Designing a nanobody against a MoaF-like domain

The most distinctive residue at this site is a glutamate that ends a run of acidic loop residues and sits right beside a methionine. It belongs to a MoaF-like domain-containing protein from Actinomycetota, and the binder facing it is a 119-residue nanobody. Every structure and binding verdict here is computed, not measured.

The target sequence: MTKQDPIARFHKKTISYTYDNGWSFTNTFDGHTRVTEVPGRGVLNEQIEMTELRPDLYFAAWIDDEMGLIAQVIDLDNGTILAAIPDENSSTQILSGTLTDGGD

The starting nanobody: QVQLVESGGGLVQAGGSLRLSCAASGSISRANSMGWYRQAPGKQRELVATINQYGRINYADSVKGRFTISRDNAKNTVYLQMNSLKPEDTAVYYCRHFQFANPEFDLYWGQGTQVTVSS

The predicted pose of the binder on its target:
Amino acid sequence: MTKQDPIARFHKKTISYTYDNGWSFTNTFDGHTRVTEVPGRGVLNEQIEMTELRPDLYFAAWIDDEMGLIAQVIDLDNGTILAAIPDENSSTQILSGTLTDGGD
Amino acid sequence: QVQLVESGGGLVQAGGSLRLSCAASGSISRANSMGWYRQAPGKQRELVATINQYGRINYADSVKGRFTISRDNAKNTVYLQMNSLKPEDTAVYYCRHFQFANPEFDLYWGQGTQVTVSS
């Protein structure tokens, strides 16, 4: 059983988002490489895996070298994003946010 | 705000060992990564090793197998055990503390400690 690789929807595209706590990120995708410039950490090139849950809704995950496993739900239809990131002793933090169009 | 104090640098002959320590104080978030970067004269600062709050470790390829990073969370202190030192390890070693507990996303640097490895 073969699905189209959902990363194709993001290849050579940029997404931007701001979480409700004020954290903002812009990611560019080159195949399965998620490219993000993080002030004070430089440019990160992270290997991302993605599955399509339904049209315009994606579940993605990658390993941040310092923060650990990060998972995201990207909802292009509603313009929202969720993330789970590690916290101390196997607990997690859940962040909610909004996709932005880089100025529009 | 976080302050970092490094110690343990010095002069050592090639093949020798040193252990660096870095103690963090101030408003320490529970979700953090600590580590070491180094800068040799005329070179860019480069990653050496990092360790986060639950023990996830990363090393630069140039130090794998020779350096070991560890931490004591009760003391907010990170250690770098440097074995089999080479002259090319000569640099100022900087402790760096990165905290990412919502709403914090902040990086802090120590003053640096000199490591000199003689032939």

Numbering runs sequentially along each chain, without an antibody scheme, which makes that glutamate E66. Each trial makes one or two substitutions in the incumbent, the best nanobody so far.

Trial 1 combines Y54M in CDR2 with L107G in CDR3. In silico, affinity falls far below that of the starting design. Y54 hydrogen bonds to the target's M67 backbone and rests on its P86, while L107 lies against target G40 and R41. The variant has no reliable pose. Losing either the ring or the leucine side chain could be responsible.

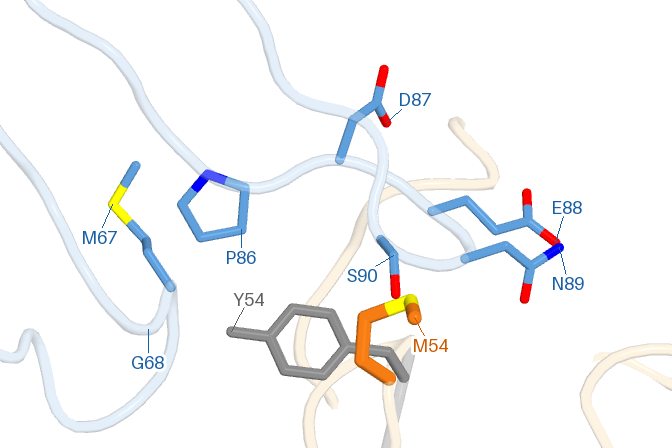
Y54M laid onto the earlier pose near target M67 and P86, with the old side chain gray, the new one orange and target residues blue. Here and below, any dashes link polar atoms that lie close in one sampled model; the text follows the consensus of the predictions, so the two can differ.

Trial 2 pairs R30K in CDR1 with P103K in CDR3. Benchmarked against the incumbent, it ranks higher for predicted binding. R30 leans on target E88, which K30 only grazes. P103 has a backbone hydrogen bond to target W23, whereas K103 bonds through its backbone to target N21 and Q93 and lies against L95. Unlike proline, lysine has a backbone NH to donate, which may help. The pose also shifts: binder N32 picks up target M67 and P86 as binder Y54 lets them go. Neither substitution can take sole credit, and both carry forward.

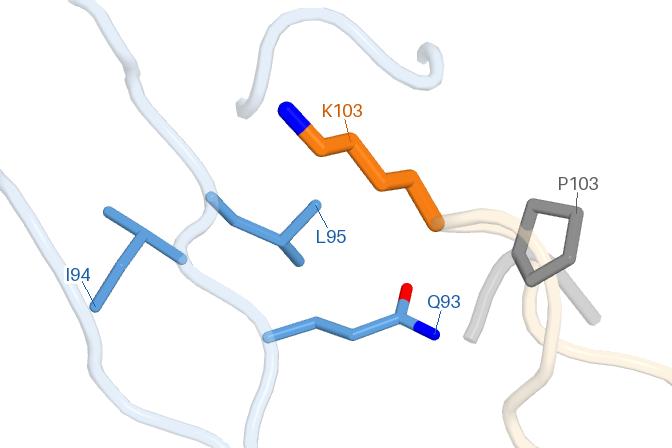
P103K beside target Q93, I94 and L95, with the old binder laid onto the new pose.

Trial 3 is N32R in CDR1, and the predicted outcome is a much looser binder than the incumbent. N32 touches target M67 and hydrogen bonds to the backbone of P86. With arginine, the nanobody cannot be placed confidently, perhaps because there is too little room for so long a side chain.

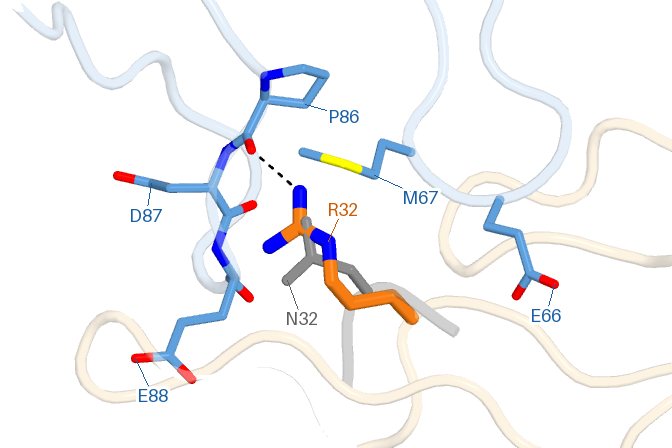
N32R with target E66, M67 and P86 through E88.

Trial 4 makes S33V in CDR1. This binder is expected to hold the target far less avidly than the incumbent. S33 sits against target E66 and hydrogen bonds to it, and the valine variant finds no convincing pose. The likely cost is putting a branched hydrocarbon where a hydroxyl serves a carboxylate.

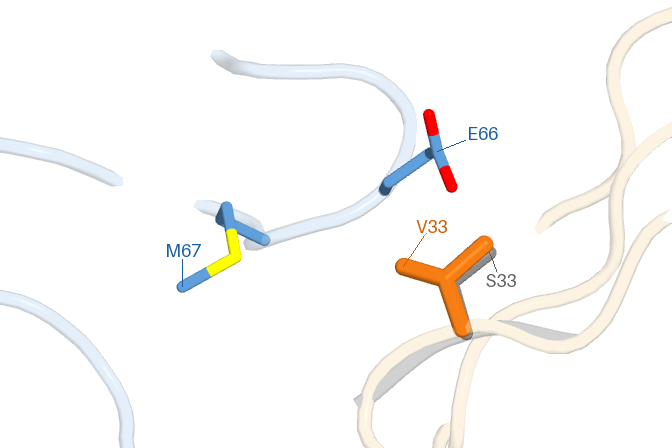
S33V laid onto the earlier pose beside target E66 and M67.

Trial 5 tries N32S in CDR1. Computed affinity improves greatly over the incumbent. Serine gives up the asparagine's contacts with target M67 and P86 and makes no lasting ones itself. Elsewhere, binder A31 settles against target D87 and E88, and framework Y37 meets target R41, although binder N52 and Q53 lose hydrogen bonds to the target backbone. Taken with N32R, this suggests that a small residue here lets its neighbors seat better. N32S joins the incumbent.

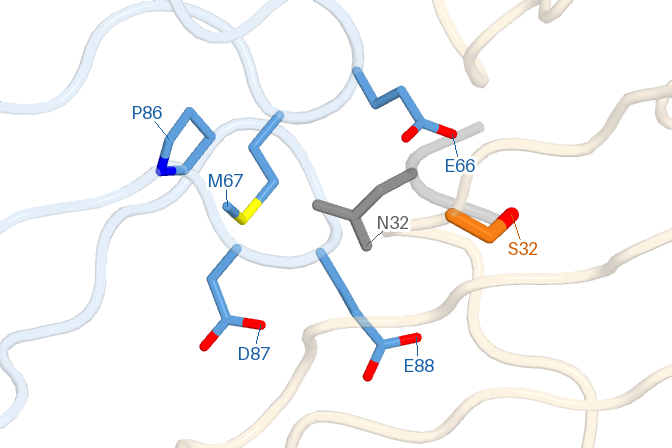
N32S with target M67, P86, D87 and E88.

Trial 6 is N58L in CDR2, which ranks far below the incumbent for predicted binding. N58 lies against target D65, and no dependable pose emerges with leucine. The two side chains are similar in size, so the trouble is plausibly a nonpolar group beside an aspartate that prefers water or polar company.

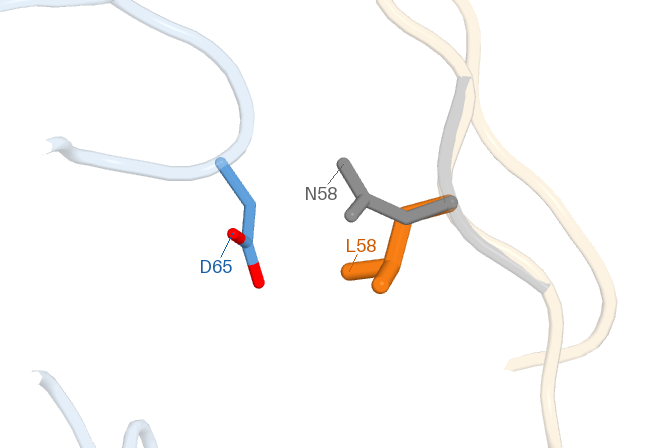
N58L laid onto the earlier pose next to target D65.

Trial 7 brings A101S and K103D into CDR3. The prediction is a far looser binder than the incumbent. A101 rests on target E88, while S101 only brushes target W23, D87 and Q93. D103 loses the lysine's backbone bonds and its contact with target L95, barely reaching N21 and W23. The salt bridge from binder R56 to target D65 also goes, despite new contacts from binder K30 and Y54. Extra negative charge may suit this acidic site poorly, but the pair cannot be separated.

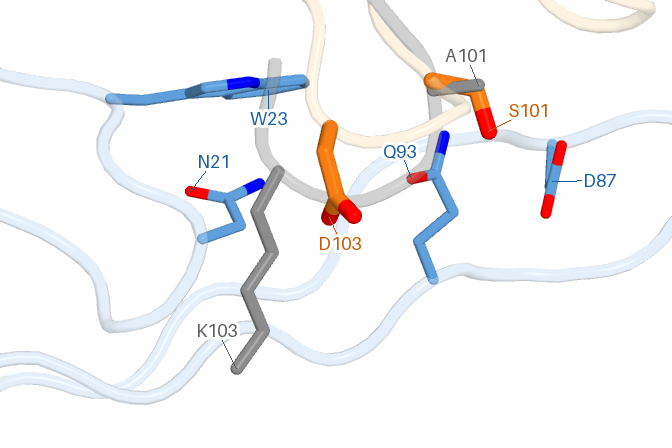
K103D and A101S near target N21, W23, D87 and Q93, with the old binder laid onto the new pose.

Trial 8 combines N102M and F105N in CDR3. This binder is predicted to bind much less avidly than the incumbent. N102 hydrogen bonds to target E88 and, through its backbone, to D87 and Q93. F105 fits against a hydrophobic patch of target W23, F25, M67, I85 and L95. The variant has no trustworthy pose. It puts a greasy residue in a polar spot and a polar residue in a greasy one, and either could hurt.

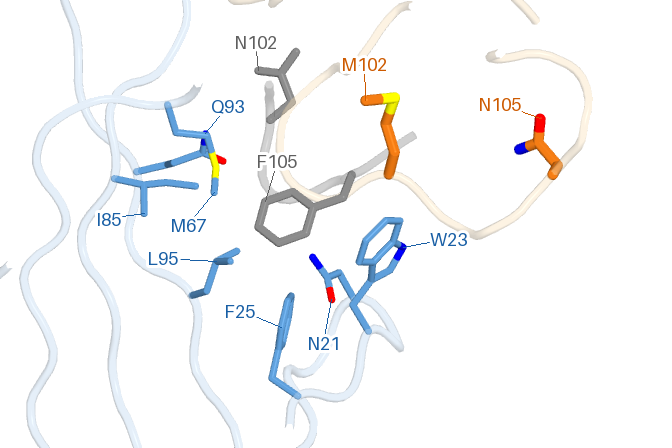
N102M and F105N laid onto the earlier pose near target W23, F25, I85, Q93 and L95.

Trial 9 is A101R in CDR3. In silico, affinity is about level with the incumbent. Arginine lies against target E88 as alanine does, with no salt bridge despite the opposite charges. Binder Y37 trades its contact with target R41 for a bond to the G40 backbone, while binder N102 loses its bond to target E88 and binder R56 its bond to the target's D65 backbone. With no net gain, alanine stays.

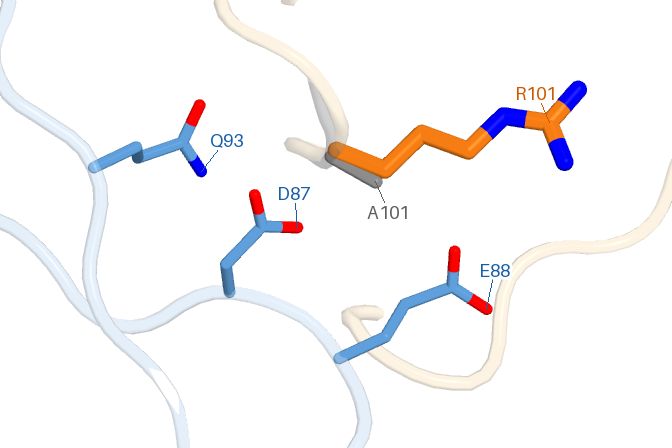
A101R beside target D87, E88 and Q93.

Trial 10 pairs N102T with K103R in CDR3, and it ranks far lower than the incumbent for modelled binding. T102 still bonds to target D87 and Q93, but not to E88. R103 makes no consistent contact, giving up the lysine's hold on target N21, Q93 and L95. Keeping the positive charge is evidently not enough in this pair.

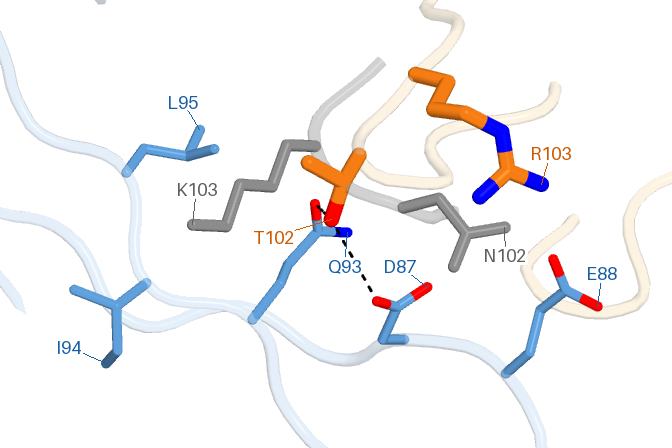
N102T and K103R with target D87, E88, Q93 and L95.

Trial 11 makes A101M in CDR3, and the computed outcome is a much looser binder than the incumbent. Alanine's contact with target E88 gives way to a complex with no settled pose. Bulk alone cannot explain this, since arginine is tolerated. Perhaps a long side chain needs a polar tip beside these acids, but the contacts leave that open.

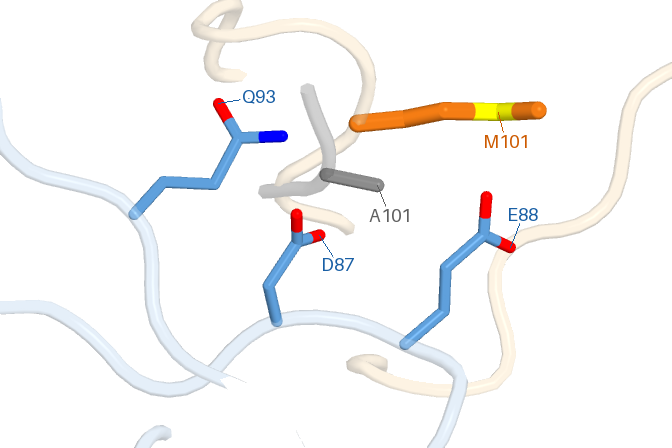
A101M beside target D87, E88 and Q93.

Trial 12 combines S33A in CDR1 with K103L in CDR3. The binder is expected to engage far less avidly than the incumbent. Alanine removes the hydroxyl that serves target E66, leucine replaces the lysine lying on target L95, and no reliable pose results. This agrees with S33V, although K103L may contribute.

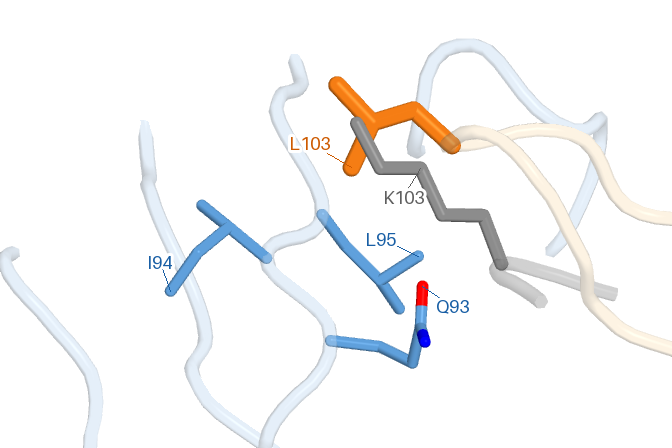
K103L with target Q93, I94 and L95.

Trial 13 is F98H in CDR3. Modelled affinity drops steeply relative to the incumbent. Histidine keeps the phenylalanine's contacts with target R41 and M67 and adds a hydrogen bond to E66. However, binder Y37, T50 and W109 lose their packing against target R41, E66 and G40, respectively. The larger, nonpolar ring may support the surrounding fit in a way that the added bond cannot repay.

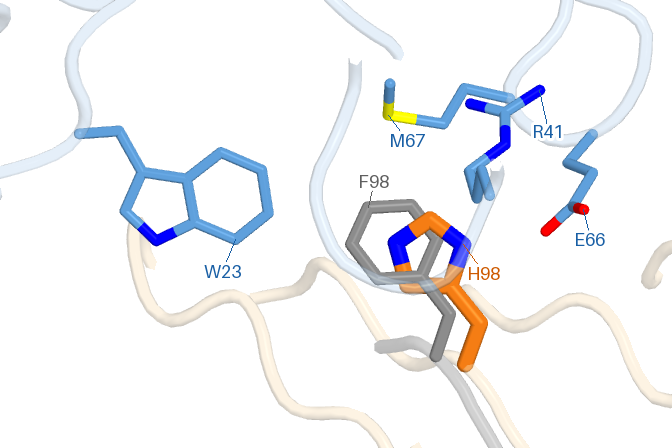
F98H among target W23, R41, E66 and M67.

Trial 14 tries R96N in CDR3. Set against the incumbent, it ranks far lower for predicted binding. R96 forms a salt bridge with target E66 and bonds to the backbone of G40, while sitting close to the target's positive R41. Asparagine would relieve that repulsion, yet it yields no credible pose. Arginine's charge and reach appear to be worth the price.

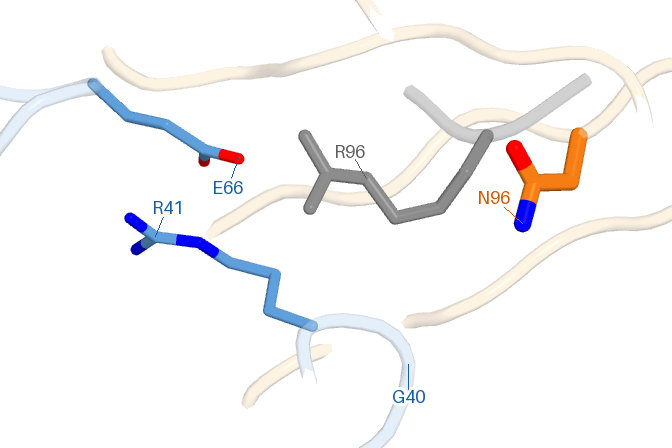
R96N with target G40, R41 and E66.

Trial 15 puts N102S and F105I into CDR3. The predicted result is much looser binding than the incumbent's. S102 retains the backbone bonds to target D87 and Q93 but loses the bond to E88. I105 touches only target W23, without the phenylalanine's backbone bond to it or its reach across the patch. Both losses could matter.

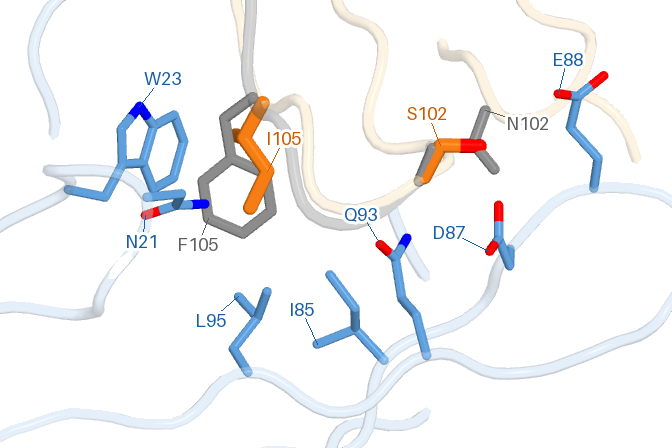
F105I and N102S near target W23, I85, D87, E88, Q93 and L95.

Trial 16 is F100N in CDR3, and this binder is expected to bind far less avidly than the incumbent. F100 covers target M67 and makes a backbone hydrogen bond to Q93. The variant cannot be placed with confidence. Asparagine could in principle keep the backbone bond, so the missing ring against methionine is the likelier cause.

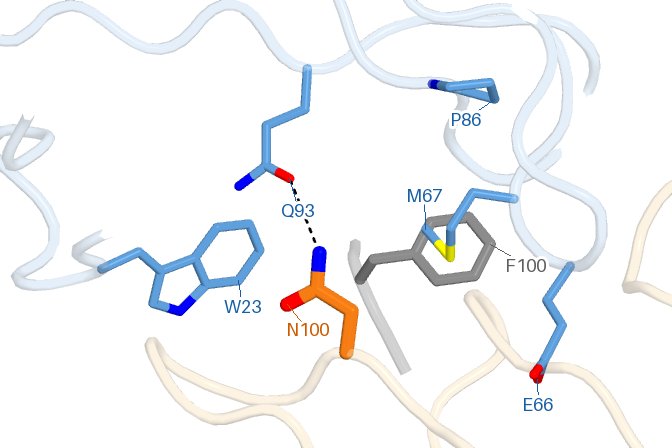
F100N among target W23, M67, P86 and Q93.

Trial 17 makes F105V in CDR3. In silico, affinity declines relative to the incumbent. Valine still touches target W23 but loses the backbone bond to it, along with the contacts to F25, M67, I85 and L95. A new contact between binder F100 and target P86 does not make up the difference. This substitution isolates position 105 and suggests that a small hydrophobic side chain cannot span the patch.

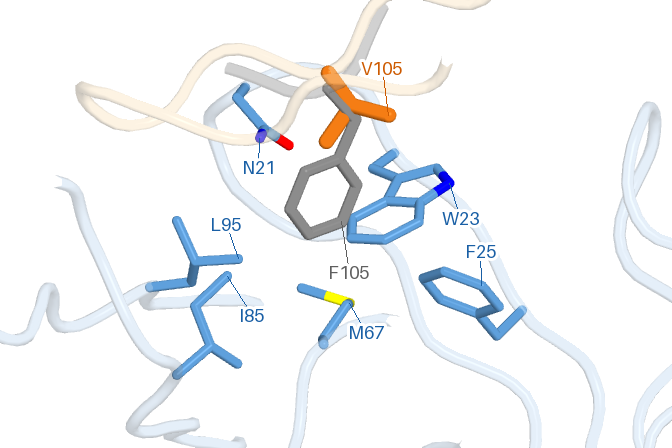
F105V with target W23, F25, M67, I85 and L95.

Trial 18 pairs R56I in CDR2 with F98Y in CDR3. Benchmarked against the incumbent, it ranks far lower for predicted binding. R56 holds target D65 through a salt bridge and a hydrogen bond to its backbone, neither of which an isoleucine side chain can make. Tyrosine adds a hydroxyl to the ring lying against target R41 and M67. There is no dependable pose, and the blame cannot be divided.

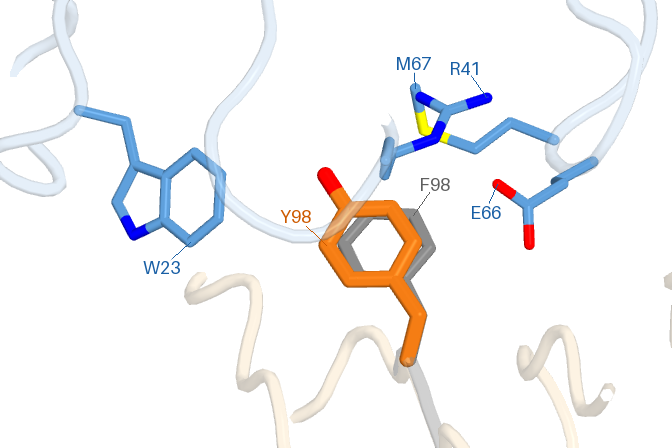
F98Y laid onto the earlier pose among target W23, R41, E66 and M67.

The best design overall is the one from trial 5, carrying R30K, N32S and P103K. It ranks far above the start for predicted binding, and its modelled interface is moderately confident.

Its sequence: QVQLVESGGGLVQAGGSLRLSCAASGSISKASSMGWYRQAPGKQRELVATINQYGRINYADSVKGRFTISRDNAKNTVYLQMNSLKPEDTAVYYCRHFQFANKEFDLYWGQGTQVTVSS

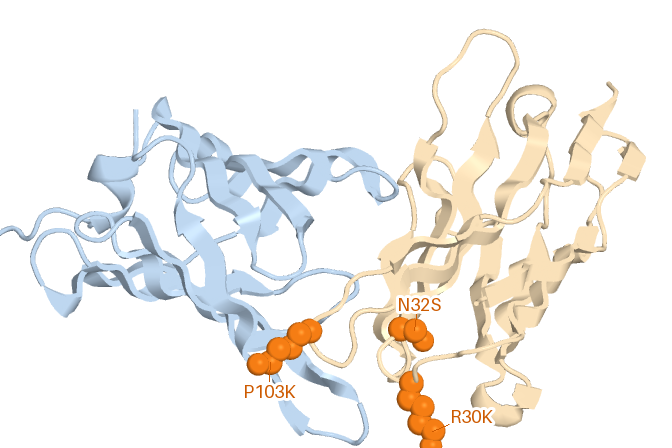
The final complex, with the target pale blue, the binder pale orange and the side chains that differ from the start as orange spheres.

For this target, the predictions favor polar and positive partners around the acidic loop. Target E66 takes an arginine at binder position 96 and a small hydroxyl at 33. Target D65 takes an asparagine at binder 58 and probably an arginine at 56, though the latter is changed only in a pair. The hydrophobic surface around target M67 and W23 is best served by phenylalanines at binder 98, 100 and 105. Along the target's strands, binder N102 and K103 supply backbone hydrogen bonds, and no variant replacing them keeps up, although each also carries a second substitution.

The predictions also favor a small residue at binder 32, even at the cost of its own contacts, and accept alanine or arginine at 101. They disfavor a long side chain at 32, new nonpolar side chains beside the target's acids, and smaller or more polar replacements for the three phenylalanines.